# Mutating a minibinder against an OsmC family protein

The target was an OsmC family protein from Proteinivoraceae.

Target sequence: MESKVETIVKWNGDTKFEGQNSQGNTIDMNPNQQDGLRPTQLVLMAIGGCTGIDVVQMLEKMKQPLKGLSIKVDGVRREEHPKTYEIITIKYSFEGELDEKKVHRAVELSQQKYCGVSNMFVPTAKIEYILEIIK

Starting binder sequence: GPEEEEREVYLMVNDPKIGERVSMYVTKRVAEVYLEASRRLARRGDDEGYREAVHRLAEMREAGASDEEMLRFLRRRAQ

A model of the two together, with the target as the first chain:
């Protein structure tokens, strides 16, 4: 199916950068967080988005009545350069009258098989996650 | 809130070096203290302490340890 993914990151002066996909969707990057997101924050958001899409789709196929989902992703970086992530923590808060085993299964499948973004970090970072279900 | 801290959560830890997953149900309060302890152990480079902490916590949970017992263990490990 899709074998090549391409993005462009353009410098817009000072420390401002704009990322674009082939469809023209954009995101602003800046080490000054008042003016954009830091690249290291985008990495954490990519993890949350990737696993979030997986679990929503799987719960839909499992006919689970999901009312809400939030995913908090935290990372702890090394003190010395390169300041790669040492630990990444993913906190899922599912809302709805959901079957716990199905929610657990969806997250496990996402983390083991389908979430390519999370699996890029598995060789180098410790991955921890918490699941809670709120009715 | 205090009610939120008592909510049962599912904690899952995946250690990439051994490919082993450890999981357990704990209160949110215990899970948060675990996450704090694990971060301190990892930052100190204490890989063996990191692995031992999650496995010992799981053993305590299976043996029926109270939240107070688990919290005491975790806080001593974080020092």
């Amino acid at each position: 199916m899709e074998s090549k993914v391409e993005t462009i990151v353009k410098w817009n002066g000072d420390t401002k950068f704009e990322g674009q996909n082939s469809q023209g969707n954009t995101i602003d990057m800046n080490p000054n967080q008042q003016d954009g997101l830091r690249p290291t924050q985008l990495v954490l958001m990519a993890i949350g988005g990737c696993t979030g899409i997986d679990v929503v789709q799987m719960l839909e196929k499992m006919k689970q009545p999901l009312k809400g989902l939030s995913i908090k992703v935290d990372g702890v970086r090394r003190e010395e350069h390169p300041k790669t992530y040492e630990i990444i923590t993913i906190k899922y808060s599912f809302e709805g009258e959901l079957d716990e085993k199905k929610v657990h299964r969806a997250v496990e499948l996402s983390q083991q098989k389908y979430c390519g973004v999370s699996n890029m970090f598995v060789p180098t970072a410790k991955i921890e996650y918490i699941l809670e279900i709120i009715k | 809130g205090p009610e939120e801290e008592e909510r049962e959560v599912y904690l899952m830890v995946n250690d990439p070096k051994i490919g082993e997953r450890v999981s357990m149900y704990v209160t949110k309060r215990v899970a948060e203290v675990y996450l704090e302890a694990s971060r301190r152990l990892a930052r100190r480079g204490d890989d063996e302490g990191y692995r031992e902490a999650v496995h010992r916590l799981a053993e305590m949970r299976e043996a029926g340890a109270s939240d107070e017992e688990m919290l005491r263990f975790l806080r001593r490990r974080a020092q």

All structures and binding changes were computed, and none was confirmed by measurement.

## Round 1: p.Leu11Phe and p.Tyr25His

With p.Leu11Phe and p.Tyr25His, the binder's predicted hold was neither tighter nor looser. On its first strand, Phe11 packed against target Ile130, which leucine had only grazed. On its second, His25 gained a hydrogen bond to target Glu100. Binder Tyr34 lost its bond to target Glu128, possibly offsetting these gains. The starting design remained the template.

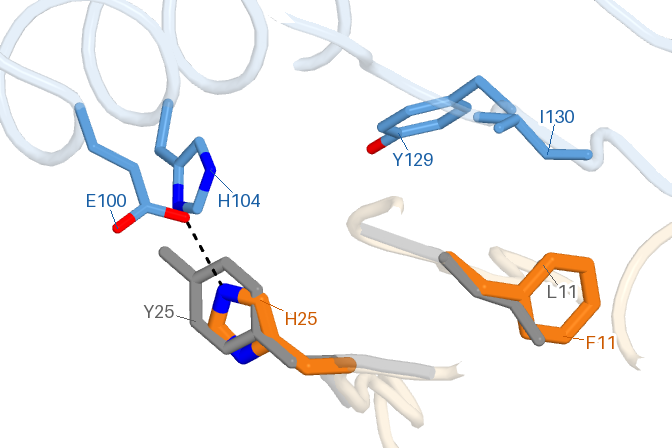
p.Leu11Phe and p.Tyr25His, with old side chains gray, new ones orange, and target Glu100, His104, Tyr129 and Ile130 blue. Here and below, any dashes link polar atoms that lie close in one sampled model; some don't hold up in repeat predictions, and the text doesn't count them.

## Round 2: p.Asn14Leu

p.Asn14Leu left predicted binding flat against the template and was dropped. Both residues made the same backbone hydrogen bond from the first strand to target Ile127, and the hydrophobic side chain added no contact.

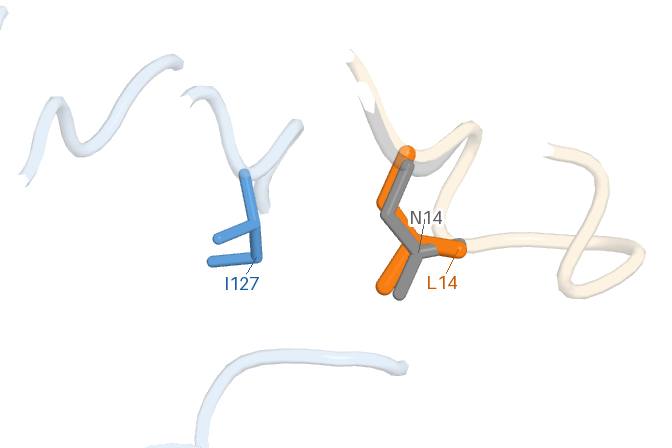
p.Asn14Leu beside target Ile127.

## Round 3: p.Ala31Leu

Put simply, p.Ala31Leu made the modelled binder stick more tightly. This second-helix position already rested on target Ile130, and leucine probably covered that hydrophobic side chain more fully. Binder Met12 and Tyr34 gained packing on target Glu108 and Glu128, respectively, although binder Glu32 lost a salt bridge and Leu35 some packing. Leu31 entered the template.

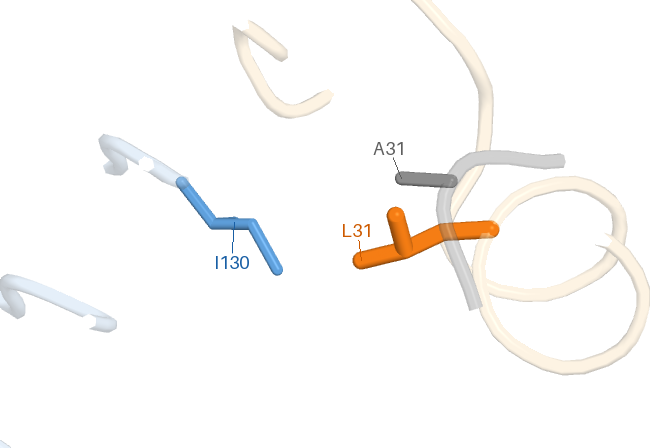
p.Ala31Leu beside target Ile130.

## Round 4: p.Glu5Ser and p.Leu31Ala

The binder received p.Glu5Ser and p.Leu31Ala, and predicted binding declined. Position 5, in the first helix, had no lasting target contact either way, while Ala31 only brushed target Ile130. Undoing the previous mutation was the likelier cause, though Ser5 was not tested separately. Neither was kept.

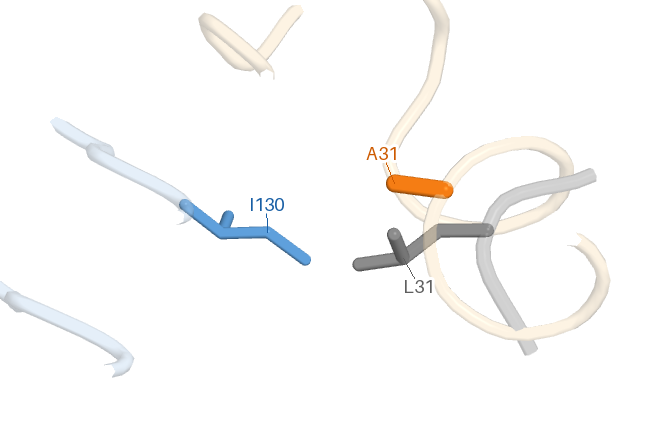
p.Leu31Ala beside target Ile130.

## Round 5: p.Arg43Phe and p.Asp47Tyr

With p.Arg43Phe and p.Asp47Tyr, the predicted hold was far looser. In the template, Arg43 on the second helix lay against target Glu79, and Asp47 on the third formed a salt bridge with target Lys126. Aromatic rings may have suited this charged patch poorly, but the mutant could not be placed reliably, so its contacts were unknown. The template stood.

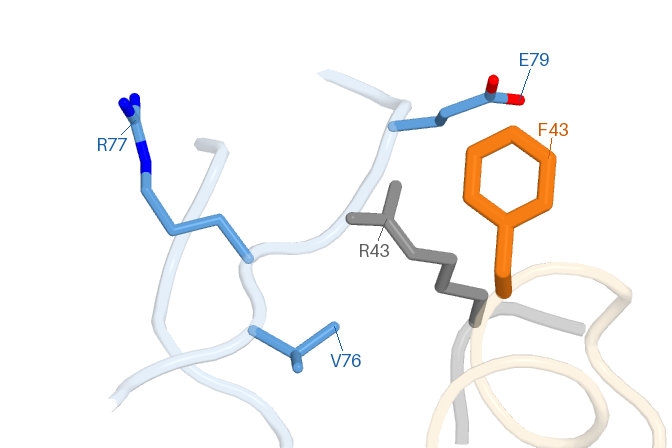
p.Arg43Phe with target Val76, Arg77 and Glu79.

## Round 6: p.Tyr10Val and p.Leu11Met

p.Tyr10Val and p.Leu11Met brought predicted binding down and were discarded. On the first strand, Val10 kept tyrosine's contact with target His104 and backbone bond to target Leu131. Met11 settled against target Ile130, while binder Leu35 lost contact with it. The missing aromatic ring may have mattered, but this round did not separate the mutations.

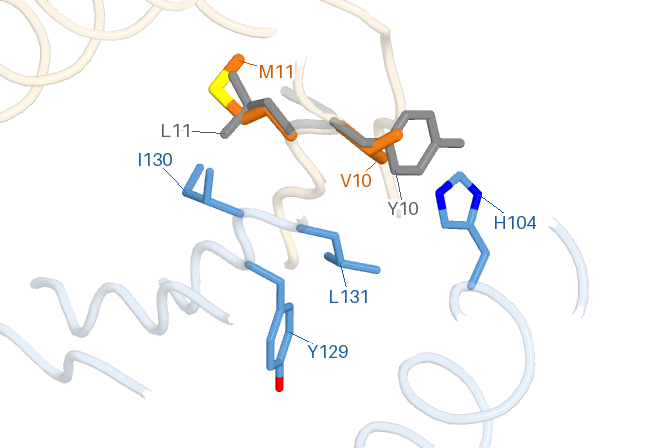
p.Tyr10Val and p.Leu11Met with target His104, Tyr129, Ile130 and Leu131.

## Round 7: p.Asn14Arg

With p.Asn14Arg, the binder was predicted to stick much as before. Arginine kept the backbone bond to target Ile127, touched target Val122, and hydrogen-bonded to the target's Asn119 and Gln111 backbone. The cost of ordering a long, flexible side chain may have cancelled these gains. Asn14 stayed.

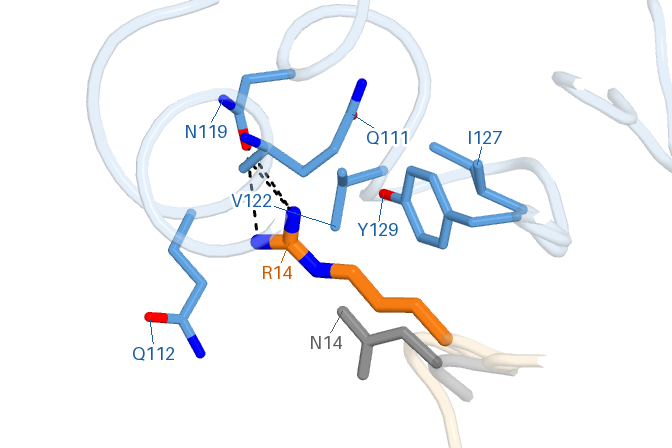
p.Asn14Arg with target Gln111, Asn119, Val122 and Ile127.

## Round 8: p.Ala42Ser and p.Tyr50Glu

After p.Ala42Ser and p.Tyr50Glu, the computed outcome was a decline in binding. Both original helix residues had packed against target Ile87, and Tyr50 had also lain along target Lys126 and hydrogen-bonded to target Glu128. Ser42 only skimmed Ile87, while Glu50 formed a salt bridge with Lys126, apparently a poor exchange for the lost contacts. Both were dropped.

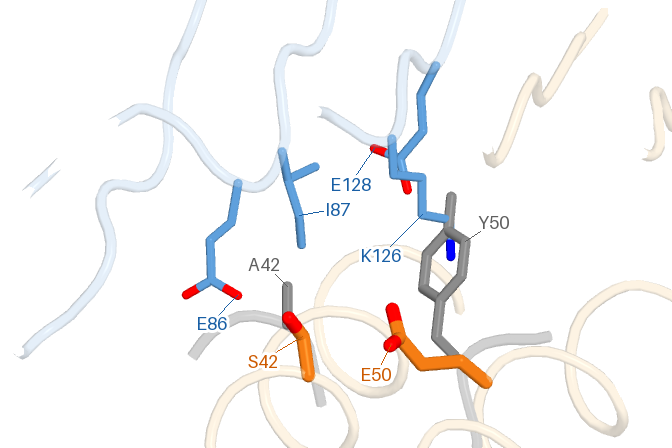
p.Ala42Ser and p.Tyr50Glu with target Glu86, Ile87, Lys126 and Glu128.

## Round 9: p.Tyr10Gln

The predicted effect of p.Tyr10Gln was a looser hold. Glutamine retained the backbone bond to target Leu131 and packing on target His104, even adding a hydrogen bond to the latter. The contacts alone did not explain the decline, though a flat ring may fit better against histidine. Tyr10 stayed.

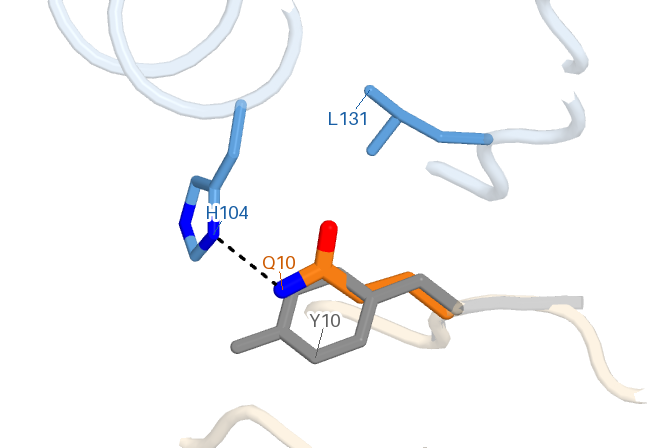
p.Tyr10Gln with target His104 and Leu131.

## Round 10: p.Arg43Glu

p.Arg43Glu lowered predicted binding relative to the template and was not kept. Glutamate lost arginine's contact with target Glu79 and scarcely reached target Val76. A negative charge was probably unwelcome near the acidic Glu79.

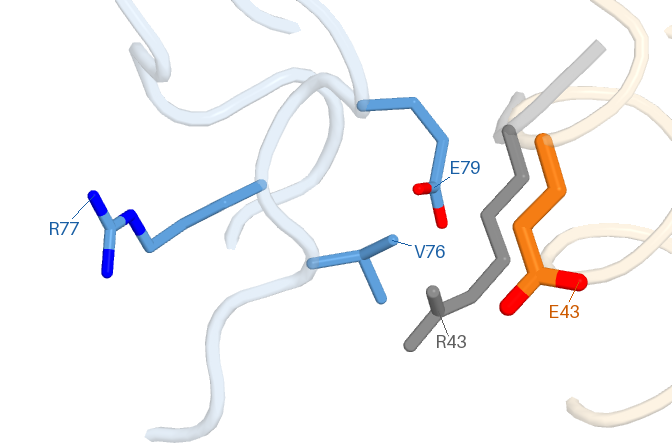
p.Arg43Glu with target Val76, Arg77 and Glu79.

## Round 11: p.Arg43Lys

p.Arg43Lys left the modelled binder sticking about as before. Lysine leaned on target Val76 instead of target Glu79. Alongside the glutamate result, this suggested that positive charge mattered more than the exact contact. The template kept Arg43.

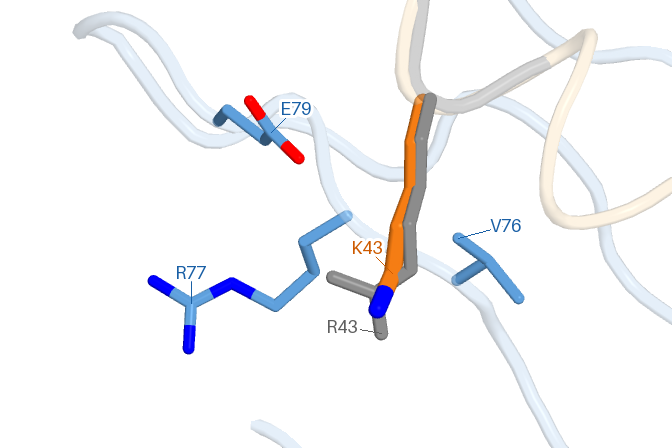
p.Arg43Lys with target Val76, Arg77 and Glu79.

## Round 12: p.Val26Leu

The binder received p.Val26Leu, with essentially no change in predicted binding. Neither side chain at this second-strand position steadily touched the target, so the extra bulk presumably had little to offer. Val26 stayed.

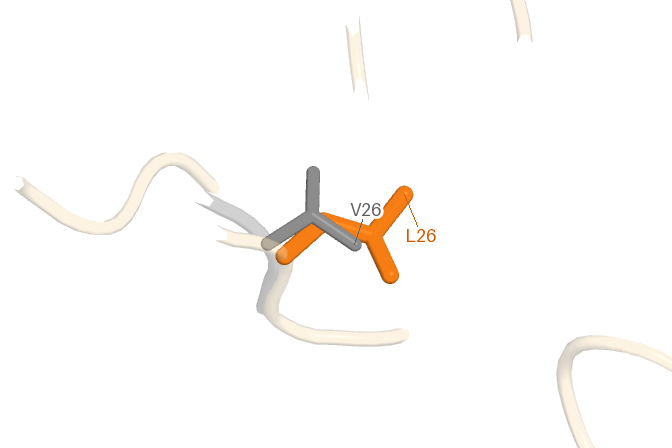
p.Val26Leu, with no target residue close enough to draw.

## Round 13: p.Asn14His and p.Asp15Trp

With p.Asn14His and p.Asp15Trp, the predicted hold was tighter. His14 simply kept the backbone bond to target Ile127. Trp15 lay against target Lys126, whereas aspartate had lacked a steady partner. Binder Pro16 shifted from target Val122 to Ile127, and binder Arg43 gained a backbone bond to target Glu79. An indole against lysine's long side chain plausibly helped, but neither mutation was tested alone. Both entered the template.

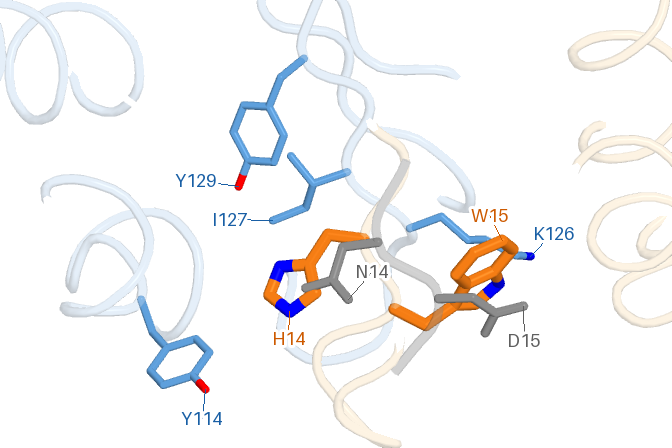
p.Asn14His and p.Asp15Trp with target Tyr114, Lys126, Ile127 and Tyr129.

## Round 14: p.Leu11Gly

p.Leu11Gly sent predicted binding sharply down and was rejected. Leucine had only grazed target Tyr129 and Ile130, so lost contacts hardly explained the drop, and the mutant gave no dependable bound structure. Glycine may have destabilized the binder's first strand or its fold.

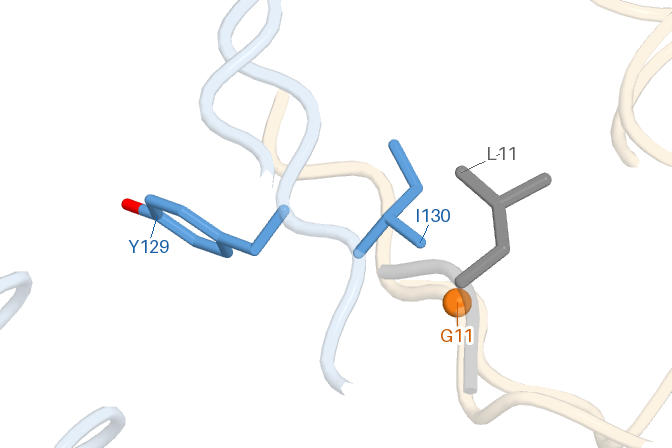
p.Leu11Gly with target Tyr129 and Ile130.

## Round 15: p.Glu4Lys and p.Tyr50Ile

Together, p.Glu4Lys and p.Tyr50Ile made the modelled binder stick far less tightly. Lys4 removed a like-charge pairing with target Glu132 but found no partner. Ile50 still touched target Lys126 but lost tyrosine's contacts with target Ile87 and Glu128. Binder Arg43 also let go of target Glu79, and binder Asp47 lost its salt bridge. Removing tyrosine seemed the likelier cause, though it was not isolated. Neither mutation was kept.

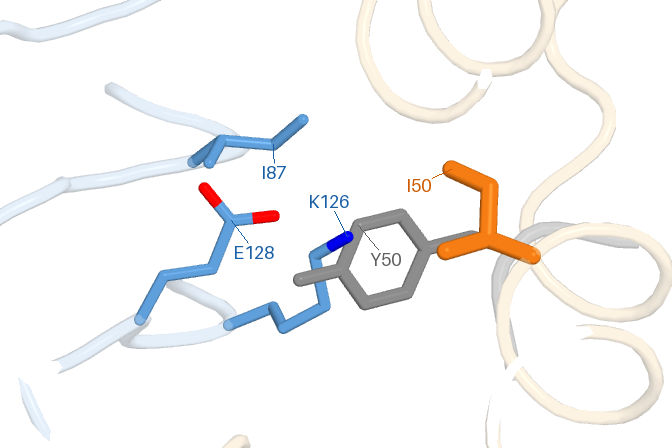
p.Tyr50Ile with target Ile87, Lys126 and Glu128.

## Round 16: p.Tyr10Val

p.Tyr10Val was made alone, and predicted binding declined. Valine preserved the backbone bond to target Leu131 but lost packing against that residue and target His104, suggesting that tyrosine's reach mattered beyond strand pairing. The template was unchanged.

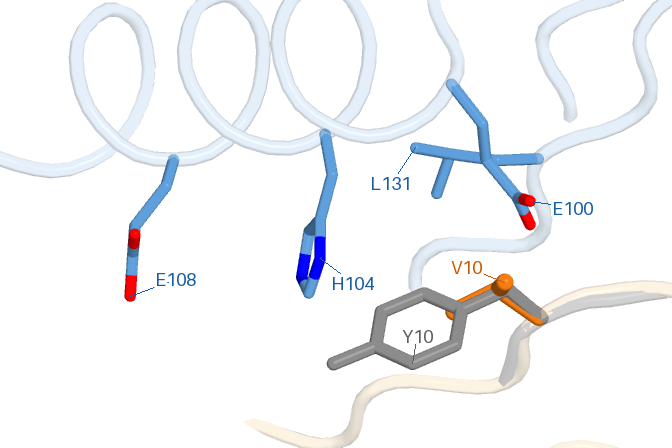
p.Tyr10Val with target Glu100, His104, Glu108 and Leu131.

## Round 17: p.Tyr10Thr and p.Gly45Glu

With p.Tyr10Thr and p.Gly45Glu, the computed hold was much looser. Thr10 added a hydrogen bond to target His104 but no longer packed against target Leu131. In a binder loop, Gly45 had brushed target Arg78, whereas Glu45 put negative charge near target Glu86. Lost packing and repulsion may both have contributed, and the pair was dropped.

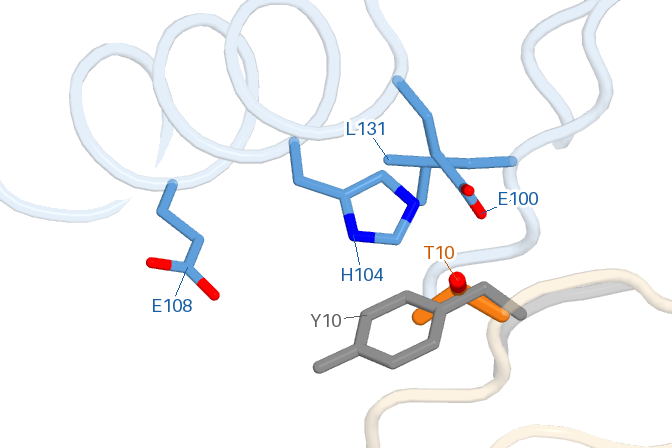
p.Tyr10Thr with target Glu100, His104, Glu108 and Leu131.

## Round 18: p.His14Val

p.His14Val raised predicted binding over the template and was kept. Valine retained the backbone bond to target Ile127 and added packing against target Gln111 and Tyr129. Leucine had offered nothing here on an earlier template, so valine's strand-favoring, β-branched shape may have counted for more than hydrophobicity alone.

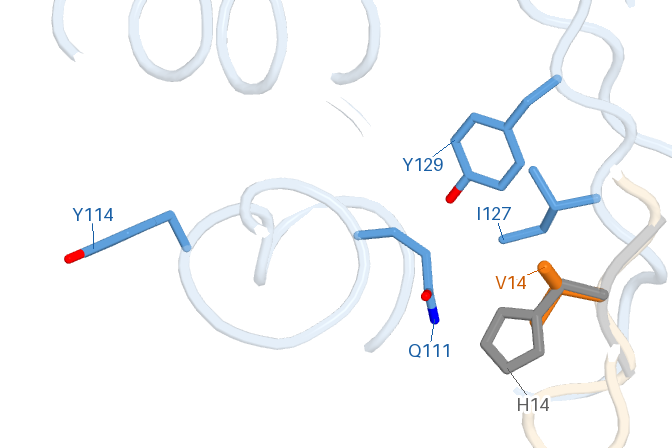
p.His14Val with target Gln111, Tyr114, Ile127 and Tyr129.

## Final design: p.Asn14Val, p.Asp15Trp and p.Ala31Leu

The best design came from round 18. It was predicted to bind far better than the start, with a confidently modelled interface.

Final binder sequence: GPEEEEREVYLMVVWPKIGERVSMYVTKRVLEVYLEASRRLARRGDDEGYREAVHRLAEMREAGASDEEMLRFLRRRAQ

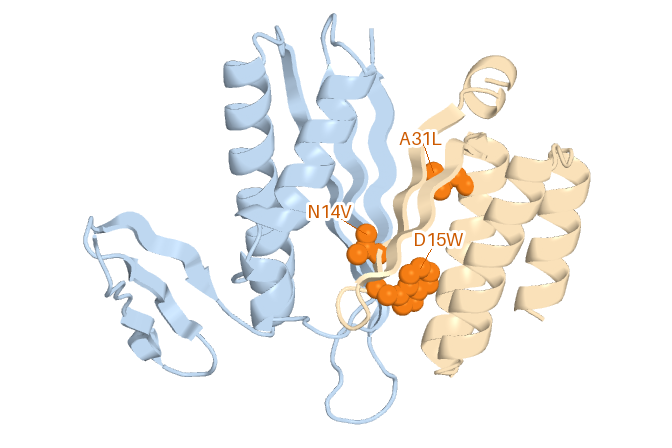
The final complex, with the target pale blue, the binder pale orange, and side chains that differ from the start as orange spheres.

The predictions favored a binder strand pairing through positions 10, 12 and 14 with the backbone of target Leu131, Tyr129 and Ile127. Along it, they preferred aromatic Tyr10 against target His104 and Leu131, and compact Val14 against target Gln111 and Tyr129. Binder Trp15 over target Lys126 probably helped, and position 11 appeared to need a substantial hydrophobic side chain.

On the binder's helices, the models favored Leu31 over target Ile130 and a positive residue at 43. Paired mutations gave less direct support for keeping Ala42 against target Ile87, Asp47 bridging to target Lys126, and Tyr50 spanning target Ile87, Lys126 and Glu128.

The predictions argued against smaller or nonaromatic residues at binder position 10, glycine at 11, and negative charge at 43 and possibly 45. Extra hydrogen bonds alone did not reliably improve predicted binding, whereas every retained step added packing.